# Nanobody swaps against a TusA family sulfurtransferase

How does a nanobody hold a surface where greasy side chains, charged groups and the backbone of a β-strand lie side by side? That is the problem posed by this site on a TusA family sulfurtransferase from Pseudoalteromonas. All structures and binding effects here are model predictions, and experiments might show otherwise.

Target sequence: MTELCSGPEPKSVHDLRGLTCPALFVQFKWRLKHHNYTLGRLKLLLNQAQDLTDITHYLDGVAVKYRIIELENGEMYLEIADV

Starting nanobody: EVQLVESGGGLVQAGGSLRLFCAASGFAFSLMLMAWLRQAPGKRREWVADIRPNGRTNYADSVKDRFTISRDNAKNTVSLQMNSLKPEDTAIYFCARPRYFDTNIDPRNVDIYAYWGQGTQVTVSS

Structure prediction before any mutation:
């Protein structure tokens, strides 16, 4: 039932739940680098069961500020305002 | 759903050592700043030490070089090794975490802590 394939973004929220390394890290890095921050924060939807160690180590290593917002049911956003 | 349970408190003589533990559940522990705070009789709660998701630690000047905070992300525990204890260390010690983690967070600000354990009593006799 898709009339049109989504072309370029503009969405700022991306669902990464269910991914594990290396796919999780690959998707994270791609979204970090390609998000248009003039549109607002990048928000990555994640679950508390996922291992985010490589992601947080990477963000710390490149000094990118981030925020973890917990939602109901073990979900959360990783939010980044700029790079 | 967030639960923090402290243990390891007790009575100890000045100069002694004690190790506190905090068992955490109900949240993404490895992504959260964890802290120990304490409340001495008749005083306000004060920040003692914190540990960030990346393992970076900070300590109150009064406990620096005597206390060591650590975390075990595999077991969802944070601990506080307390050496060279003094009578002024007598307090109820609380494990706590903020409502959310932000890399710009100021862990010394007691008001950011939204979830607390019941506390464990540490009494240092002279």
């Amino acid at each position: 039932m898709t009339e049109l394939c989504s072309g370029p973004e503009p969405k700022s929220v991306h669902d990464l739940r269910g991914l594990t390394c290396p796919a999780l890290f690959v998707q994270f890095k791609w979204r970090l680098k390609h998000h248009n921050y003039t549109l607002g924060r990048l928000k990555l939807l994640l679950n508390q069961a996922q291992d985010l160690t490589d992601i947080t180590h990477y963000l710390d290593g490149v000094a990118v500020k981030y925020r973890i917002i917990e939602l109901e049911n073990g979900e959360m956003y990783l939010e980044i305002a700029d790079v | 759903e967030v639960q923090l349970v402290e243990s390891g408190g007790g009575l100890v003589q000045a100069g002694g050592s004690l190790r506190l533990f905090c068992a955490a559940s109900g949240f993404a522990f490895s992504l959260m700043l964890m802290a120990w705070l304490r409340q001495a009789p008749g005083k306000r709660r004060e920040w003692v030490a914190d540990i960030r998701p990346n393992g970076r630690t900070n300590y109150a000047d009064s406990v620096k070089d005597r206390f060591t905070i650590s975390r075990d992300n595999a077991k969802n525990t944070v601990s506080l090794q307390m050496n060279s204890l003094k009578p002024e260390d007598t307090a109820i010690y609380f494990c706590a975490r903020p409502r959310y983690f932000d890399t710009n967070i100021d862990p010394r600000n007691v008001d950011i802590y939204a979830y607390w354990g019941q506390g464990t009593q540490v009494t240092v006799s002279s």

Numbering is sequential along each chain and follows no antibody scheme. Each variant is built on and compared with the baseline, the best design so far.

## D102A

Binder Asp102, in CDR3, lies against target Arg67. How does a swap to alanine rate?

Prediction: Very harmful, most likely. No reliable complex emerges. Alanine is shorter and uncharged, so it probably gives up an attraction to the positive arginine.

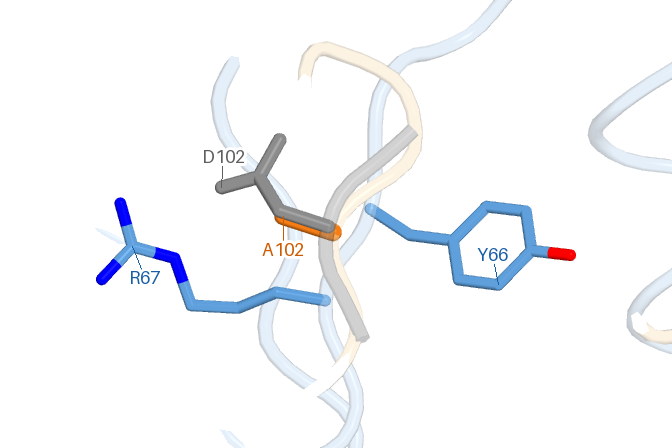
D102A near target Tyr66 and Arg67, with the old side chain gray, the new one orange and target residues blue. Throughout, dashed lines are the polar contacts of just the one model drawn; the discussion ignores those that don't recur across predictions.

## M32F

Binder Met32, in CDR1, only grazes target Glu70. Briefly, what does phenylalanine do for binding?

Prediction: Improves it greatly, and this becomes the baseline. Phe32 rests against target Ile68 and Glu70. Its broad ring seems to fill the space better, outweighing a lost hydrogen bond from the backbone of binder Ala28 to target Gln48.

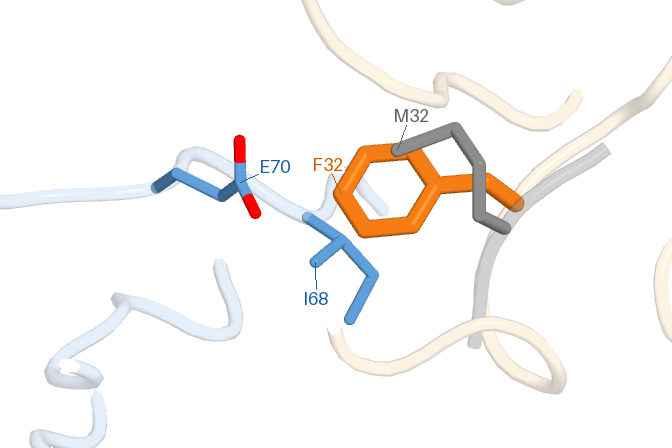
M32F beside target Ile68 and Glu70.

## L31I+F101E

Binder Leu31, in CDR1, touches target Leu52, Ile68 and Met76. In CDR3, Phe101 contacts target Tyr66 and Ile68, sharing a backbone hydrogen bond with the latter. Do isoleucine and glutamate improve on the baseline?

Prediction: No, they are a large step backward. The binder's placement becomes uncertain. A charge beside nonpolar groups is plausibly costly, though either swap could be responsible.

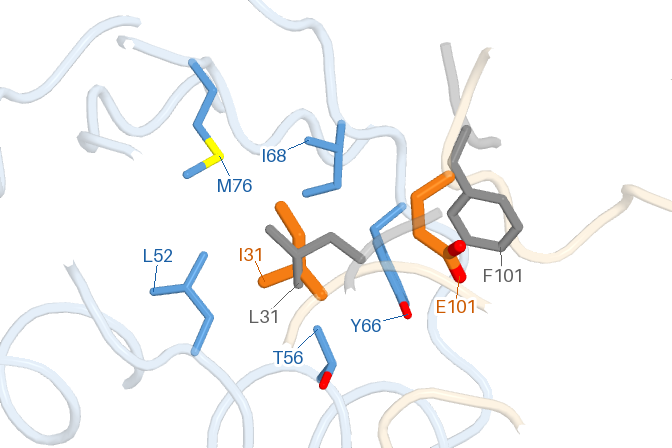
L31I+F101E with target Leu52, Tyr66, Ile68 and Met76.

## L31I

What happens if only binder Leu31, nestled against target Leu52, Ile68 and Met76, becomes isoleucine?

Prediction: Binding gets much weaker. Ile31 touches the same residues, so the contacts do not explain the loss. Branching nearer the backbone may fit less comfortably.

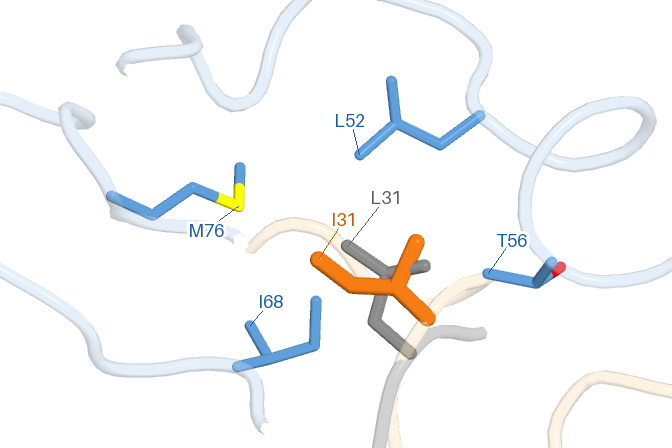
L31I among target Leu52, Thr56, Ile68 and Met76.

## F101Q

Glutamine replaces binder Phe101, which leans on target Tyr66 and Ile68. Keep, cut, or indifferent?

Prediction: Cut; binding worsens sharply. No convincing bound arrangement appears. Even an uncharged polar residue fares badly, suggesting that this spot favors a hydrophobic ring.

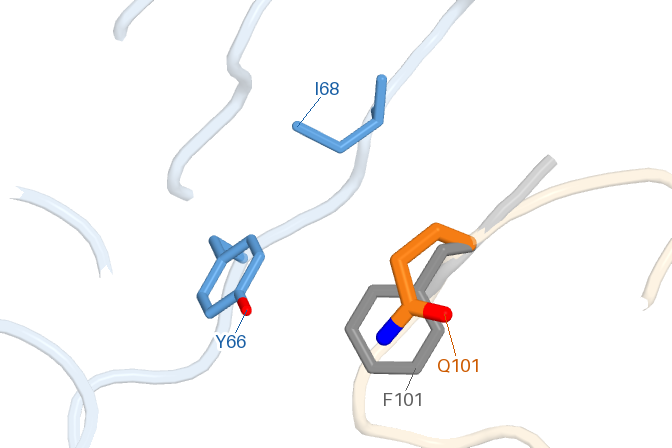
F101Q beside target Tyr66 and Ile68.

## T103S+N104M

In CDR3, binder Thr103 touches target Lys65 and Tyr66, hydrogen bonding to the Tyr66 backbone through both its own backbone and its hydroxyl. Binder Asn104 also meets Lys65. How do serine and methionine rate?

Prediction: Strongly harmful, most likely. The complex is too uncertain to interpret. Serine keeps the hydroxyl but lacks a methyl that may orient it, while methionine removes a polar amide; their effects cannot be separated.

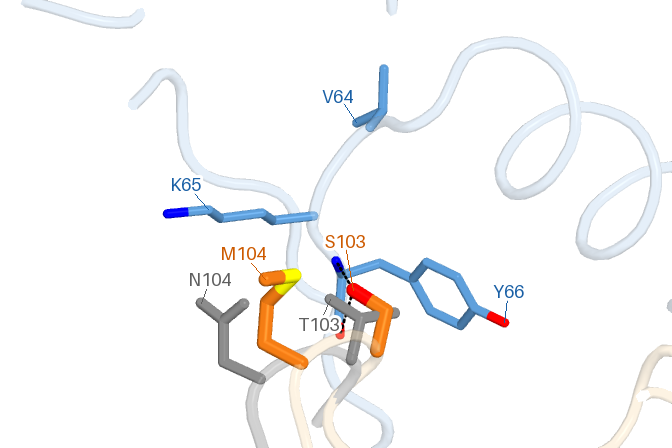
T103S+N104M with target Val64, Lys65 and Tyr66.

## Y100N

Binder Tyr100, in CDR3, lies across target Arg67 and Ile69. In short, how does asparagine affect binding?

Prediction: Impairs it. Asn100 keeps the Ile69 contact and hydrogen bonds to the backbone of target Glu70, but no longer reaches Arg67. Binder Phe32 also loses touch with Glu70. The new bond apparently cannot make up for the ring.

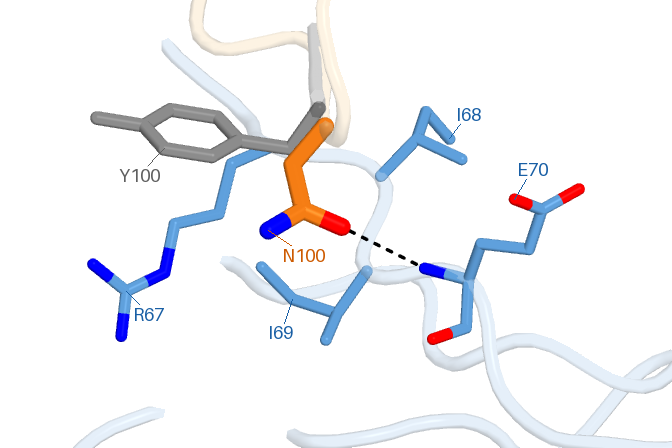
Y100N along target Arg67, Ile68, Ile69 and Glu70.

## T57I+T103Y

Binder Thr57, in CDR2, has no lasting target contact, while Thr103 touches target Lys65 and bonds to the Tyr66 backbone. Are isoleucine and tyrosine an improvement?

Prediction: No, they are a major setback. The binder finds no dependable position. Tyrosine's hydroxyl probably sits too far out to replace threonine's, although T57I could contribute.

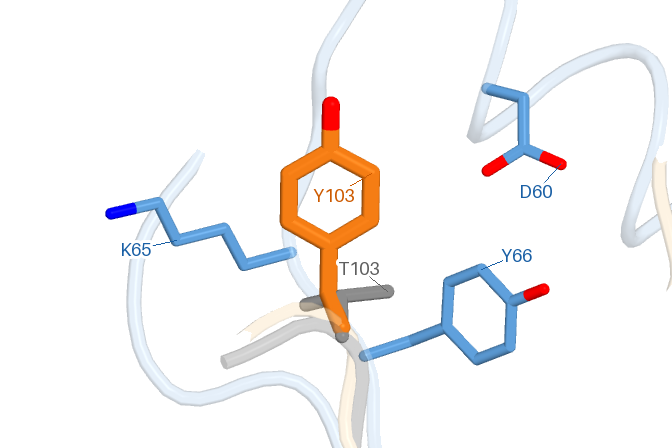
T103Y near target Asp60, Lys65 and Tyr66.

## L31I+D102T

Binder Leu31 meets target Leu52, Ile68 and Met76, and binder Asp102 meets target Arg67. What happens with isoleucine and threonine in their places?

Prediction: Binding weakens greatly, leaving no clear docking geometry. L31I is already damaging alone, so the cost of removing the charge is unknown here.

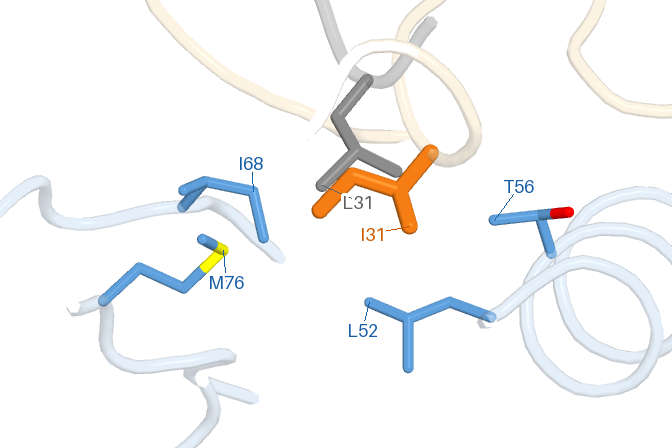
L31I with target Leu52, Thr56, Ile68 and Met76.

## F101Y+T103Q

Binder Phe101 and Thr103 pair with the backbones of target Ile68 and Tyr66, respectively. What is the call on tyrosine and glutamine: keep, cut, or indifferent?

Prediction: Cut; binding is far worse. The modelled interface is unreliable. An added hydroxyl on the ring or a longer side chain at 103 could disturb the strand pairing.

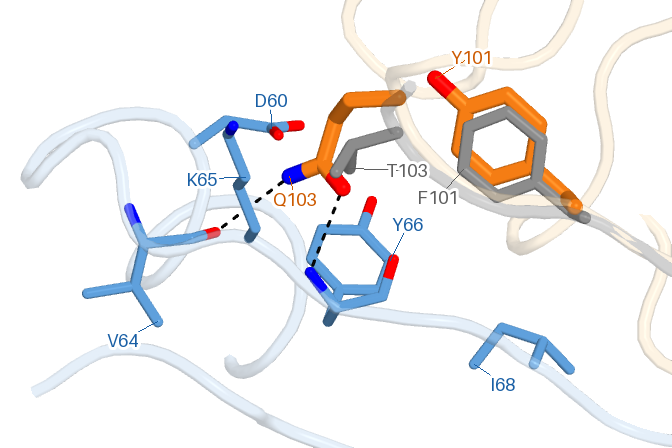
F101Y+T103Q near target Lys65, Tyr66 and Ile68.

## L31V+D102F

Valine replaces binder Leu31 against target Leu52, Ile68 and Met76, and phenylalanine replaces binder Asp102 beside target Arg67. How does the pair rate?

Prediction: Severely harmful, most likely. No trustworthy binding mode results. Valine may underfill the hydrophobic patch, and phenylalanine offers the arginine no opposite charge.

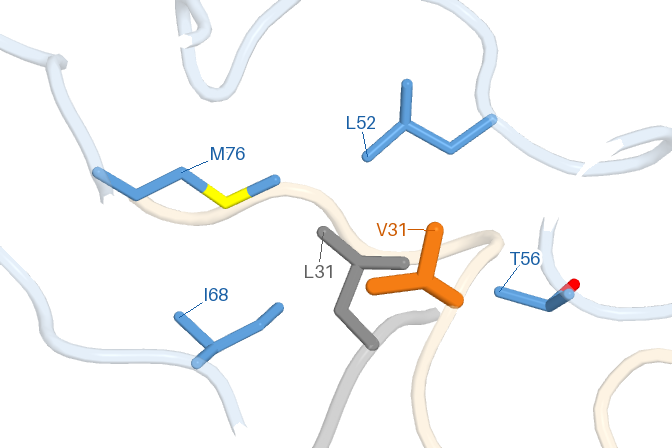
L31V among target Leu52, Thr56, Ile68 and Met76.

## M34I+R52W

Neither binder Met34 in CDR1 nor Arg52 in CDR2 touches the target consistently. Briefly, what do isoleucine and tryptophan do for binding?

Prediction: They improve it, and both join M32F in the baseline. Neither new residue makes steady target contact, so the gain is unexplained. One or both might help shape the binder's loops.

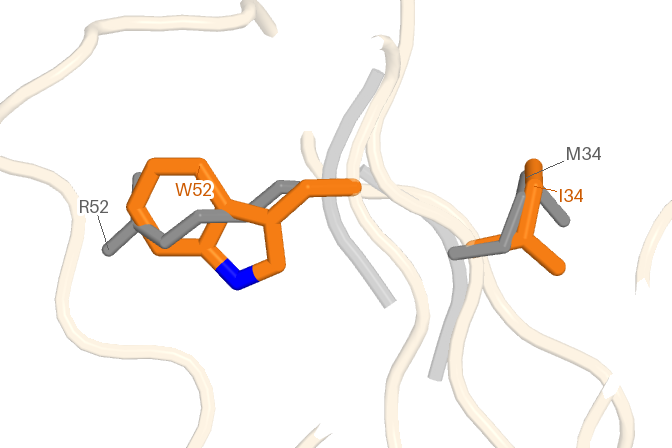
M34I+R52W, with no target residue close enough to be drawn.

## F32M+Y100N

Binder Phe32 covers target Ile68 and Glu70, and binder Tyr100 spans target Arg67 and Ile69. Do methionine and asparagine improve on the new baseline?

Prediction: No, they fall far behind it. The binder cannot be placed with confidence. Both swaps remove a ring, and the result agrees with the earlier single swaps at these positions.

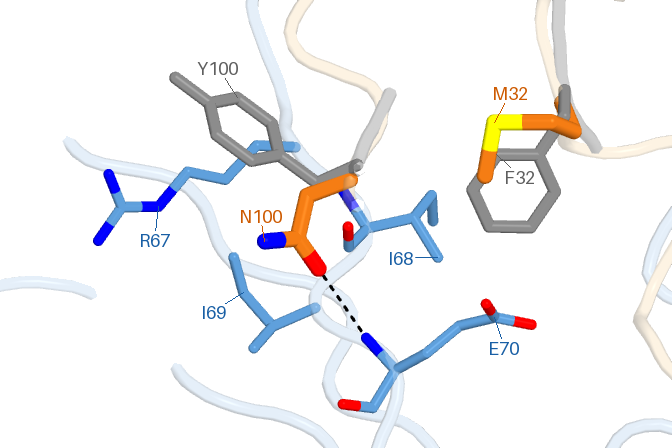
F32M+Y100N along target Arg67, Ile68, Ile69 and Glu70.

## S30Y+Y100H

Binder Ser30, in CDR1, has no regular target partner, while Tyr100 contacts target Arg67 and Ile69. What happens if we go with tyrosine and histidine?

Prediction: Binding improves, and both swaps enter the baseline. Tyr30 hydrogen bonds to the backbones of target Gln50 and Leu52. His100 retains Ile69 but not Arg67, and binder Ala28 loses contact with target Gln48. Tyrosine's reach may supply the gain while histidine preserves a ring, but neither is tested alone.

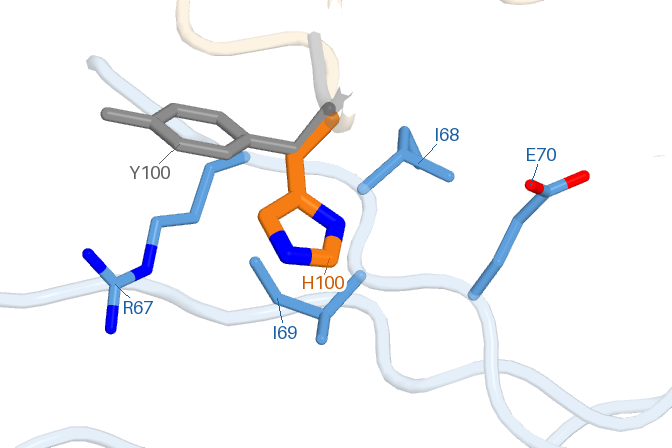
Y100H beside target Arg67, Ile68, Ile69 and Glu70.

## L31V+F32H

Binder Leu31 now touches target Leu52 and Met76, with binder Phe32 against target Ile68 and Glu70. Valine and histidine: keep, cut, or indifferent?

Prediction: Cut; binding drops steeply. Val31 touches only Ile68, while His32 contacts Glu70 and hydrogen bonds to it. Binder Ala28 gains contact with target Gln48 and a backbone hydrogen bond to Glu70, and binder Tyr30 meets target Asp51. These additions seemingly cannot replace the lost hydrophobic fit.

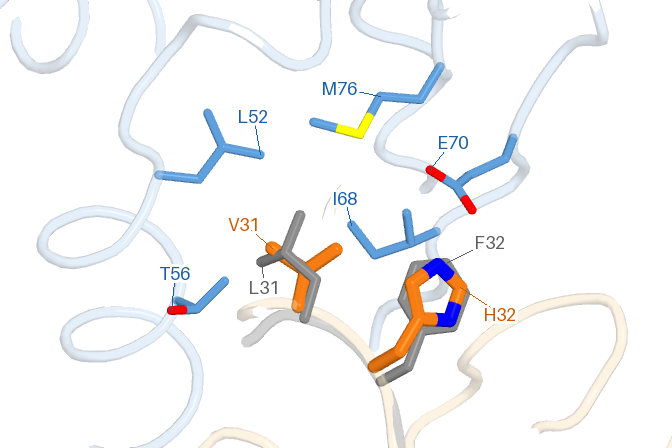
L31V+F32H with target Leu52, Ile68, Glu70 and Met76.

## G26Y+L31Y

In CDR1, binder Gly26 just brushes target Gln48, and binder Leu31 sits against target Leu52 and Met76. How does tyrosine at both positions rate?

Prediction: Very harmful, most likely. Tyr26 still only skims Gln48. Tyr31 contacts target Gln48, Leu52 and Met76 and bonds to the Gln50 backbone. Binder Asn54 and Tyr115 gain hydrogen bonds to target Asp60 and Glu70, respectively, and binder His100 reaches Glu70, but binder Tyr30 loses its bond to Leu52. The contacts hardly explain so large a loss; the bulkier Tyr31 may displace its loop, or the loop may need glycine's flexibility.

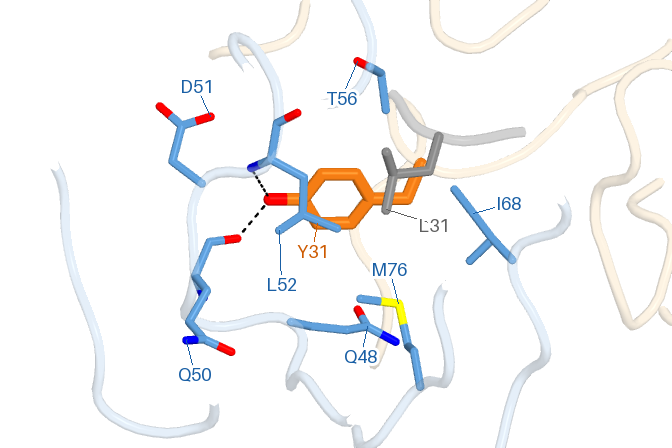
L31Y near target Gln48, Gln50, Leu52 and Met76.

## What does this target want from a binder?

The best design carries S30Y+M32F+M34I+R52W+Y100H. Its interface is confidently modelled, and it is predicted to bind far better than the start.

Final sequence: EVQLVESGGGLVQAGGSLRLFCAASGFAFYLFLIAWLRQAPGKRREWVADIWPNGRTNYADSVKDRFTISRDNAKNTVSLQMNSLKPEDTAIYFCARPRHFDTNIDPRNVDIYAYWGQGTQVTVSS

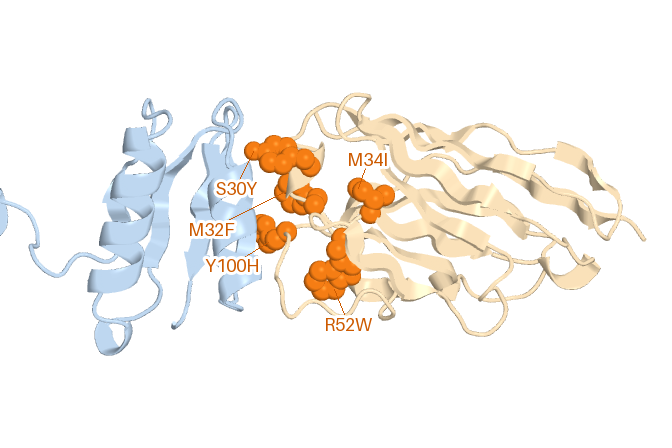
The whole final complex, with the target pale blue, the binder pale orange and side chains that differ from the start as orange spheres.

The predictions favor a CDR3 that pairs with the target's backbone, using a nonpolar ring at Phe101 and a small, branched hydroxyl side chain at Thr103. Binder Asp102 and Arg97 complement the charges of target Arg67 and Glu70, although the Arg97 salt bridge is never varied. Binder Asn104 meets target Lys65, and position 100 appears to suit a ring against target Ile69.

In CDR1, they favor leucine at 31 against target Leu52 and Met76, and phenylalanine at 32 over target Ile68 and Glu70. Binder Tyr30, which reaches the backbone of a target loop, is supported only together with His100, as Ile34 is with Trp52.

They argue against reshaping binder Leu31, making Phe101 polar or stripping Asp102 of its charge, and every variant that replaces Thr103 also fares poorly. Extra hydrogen bonds are not expected to rescue a poorer hydrophobic fit.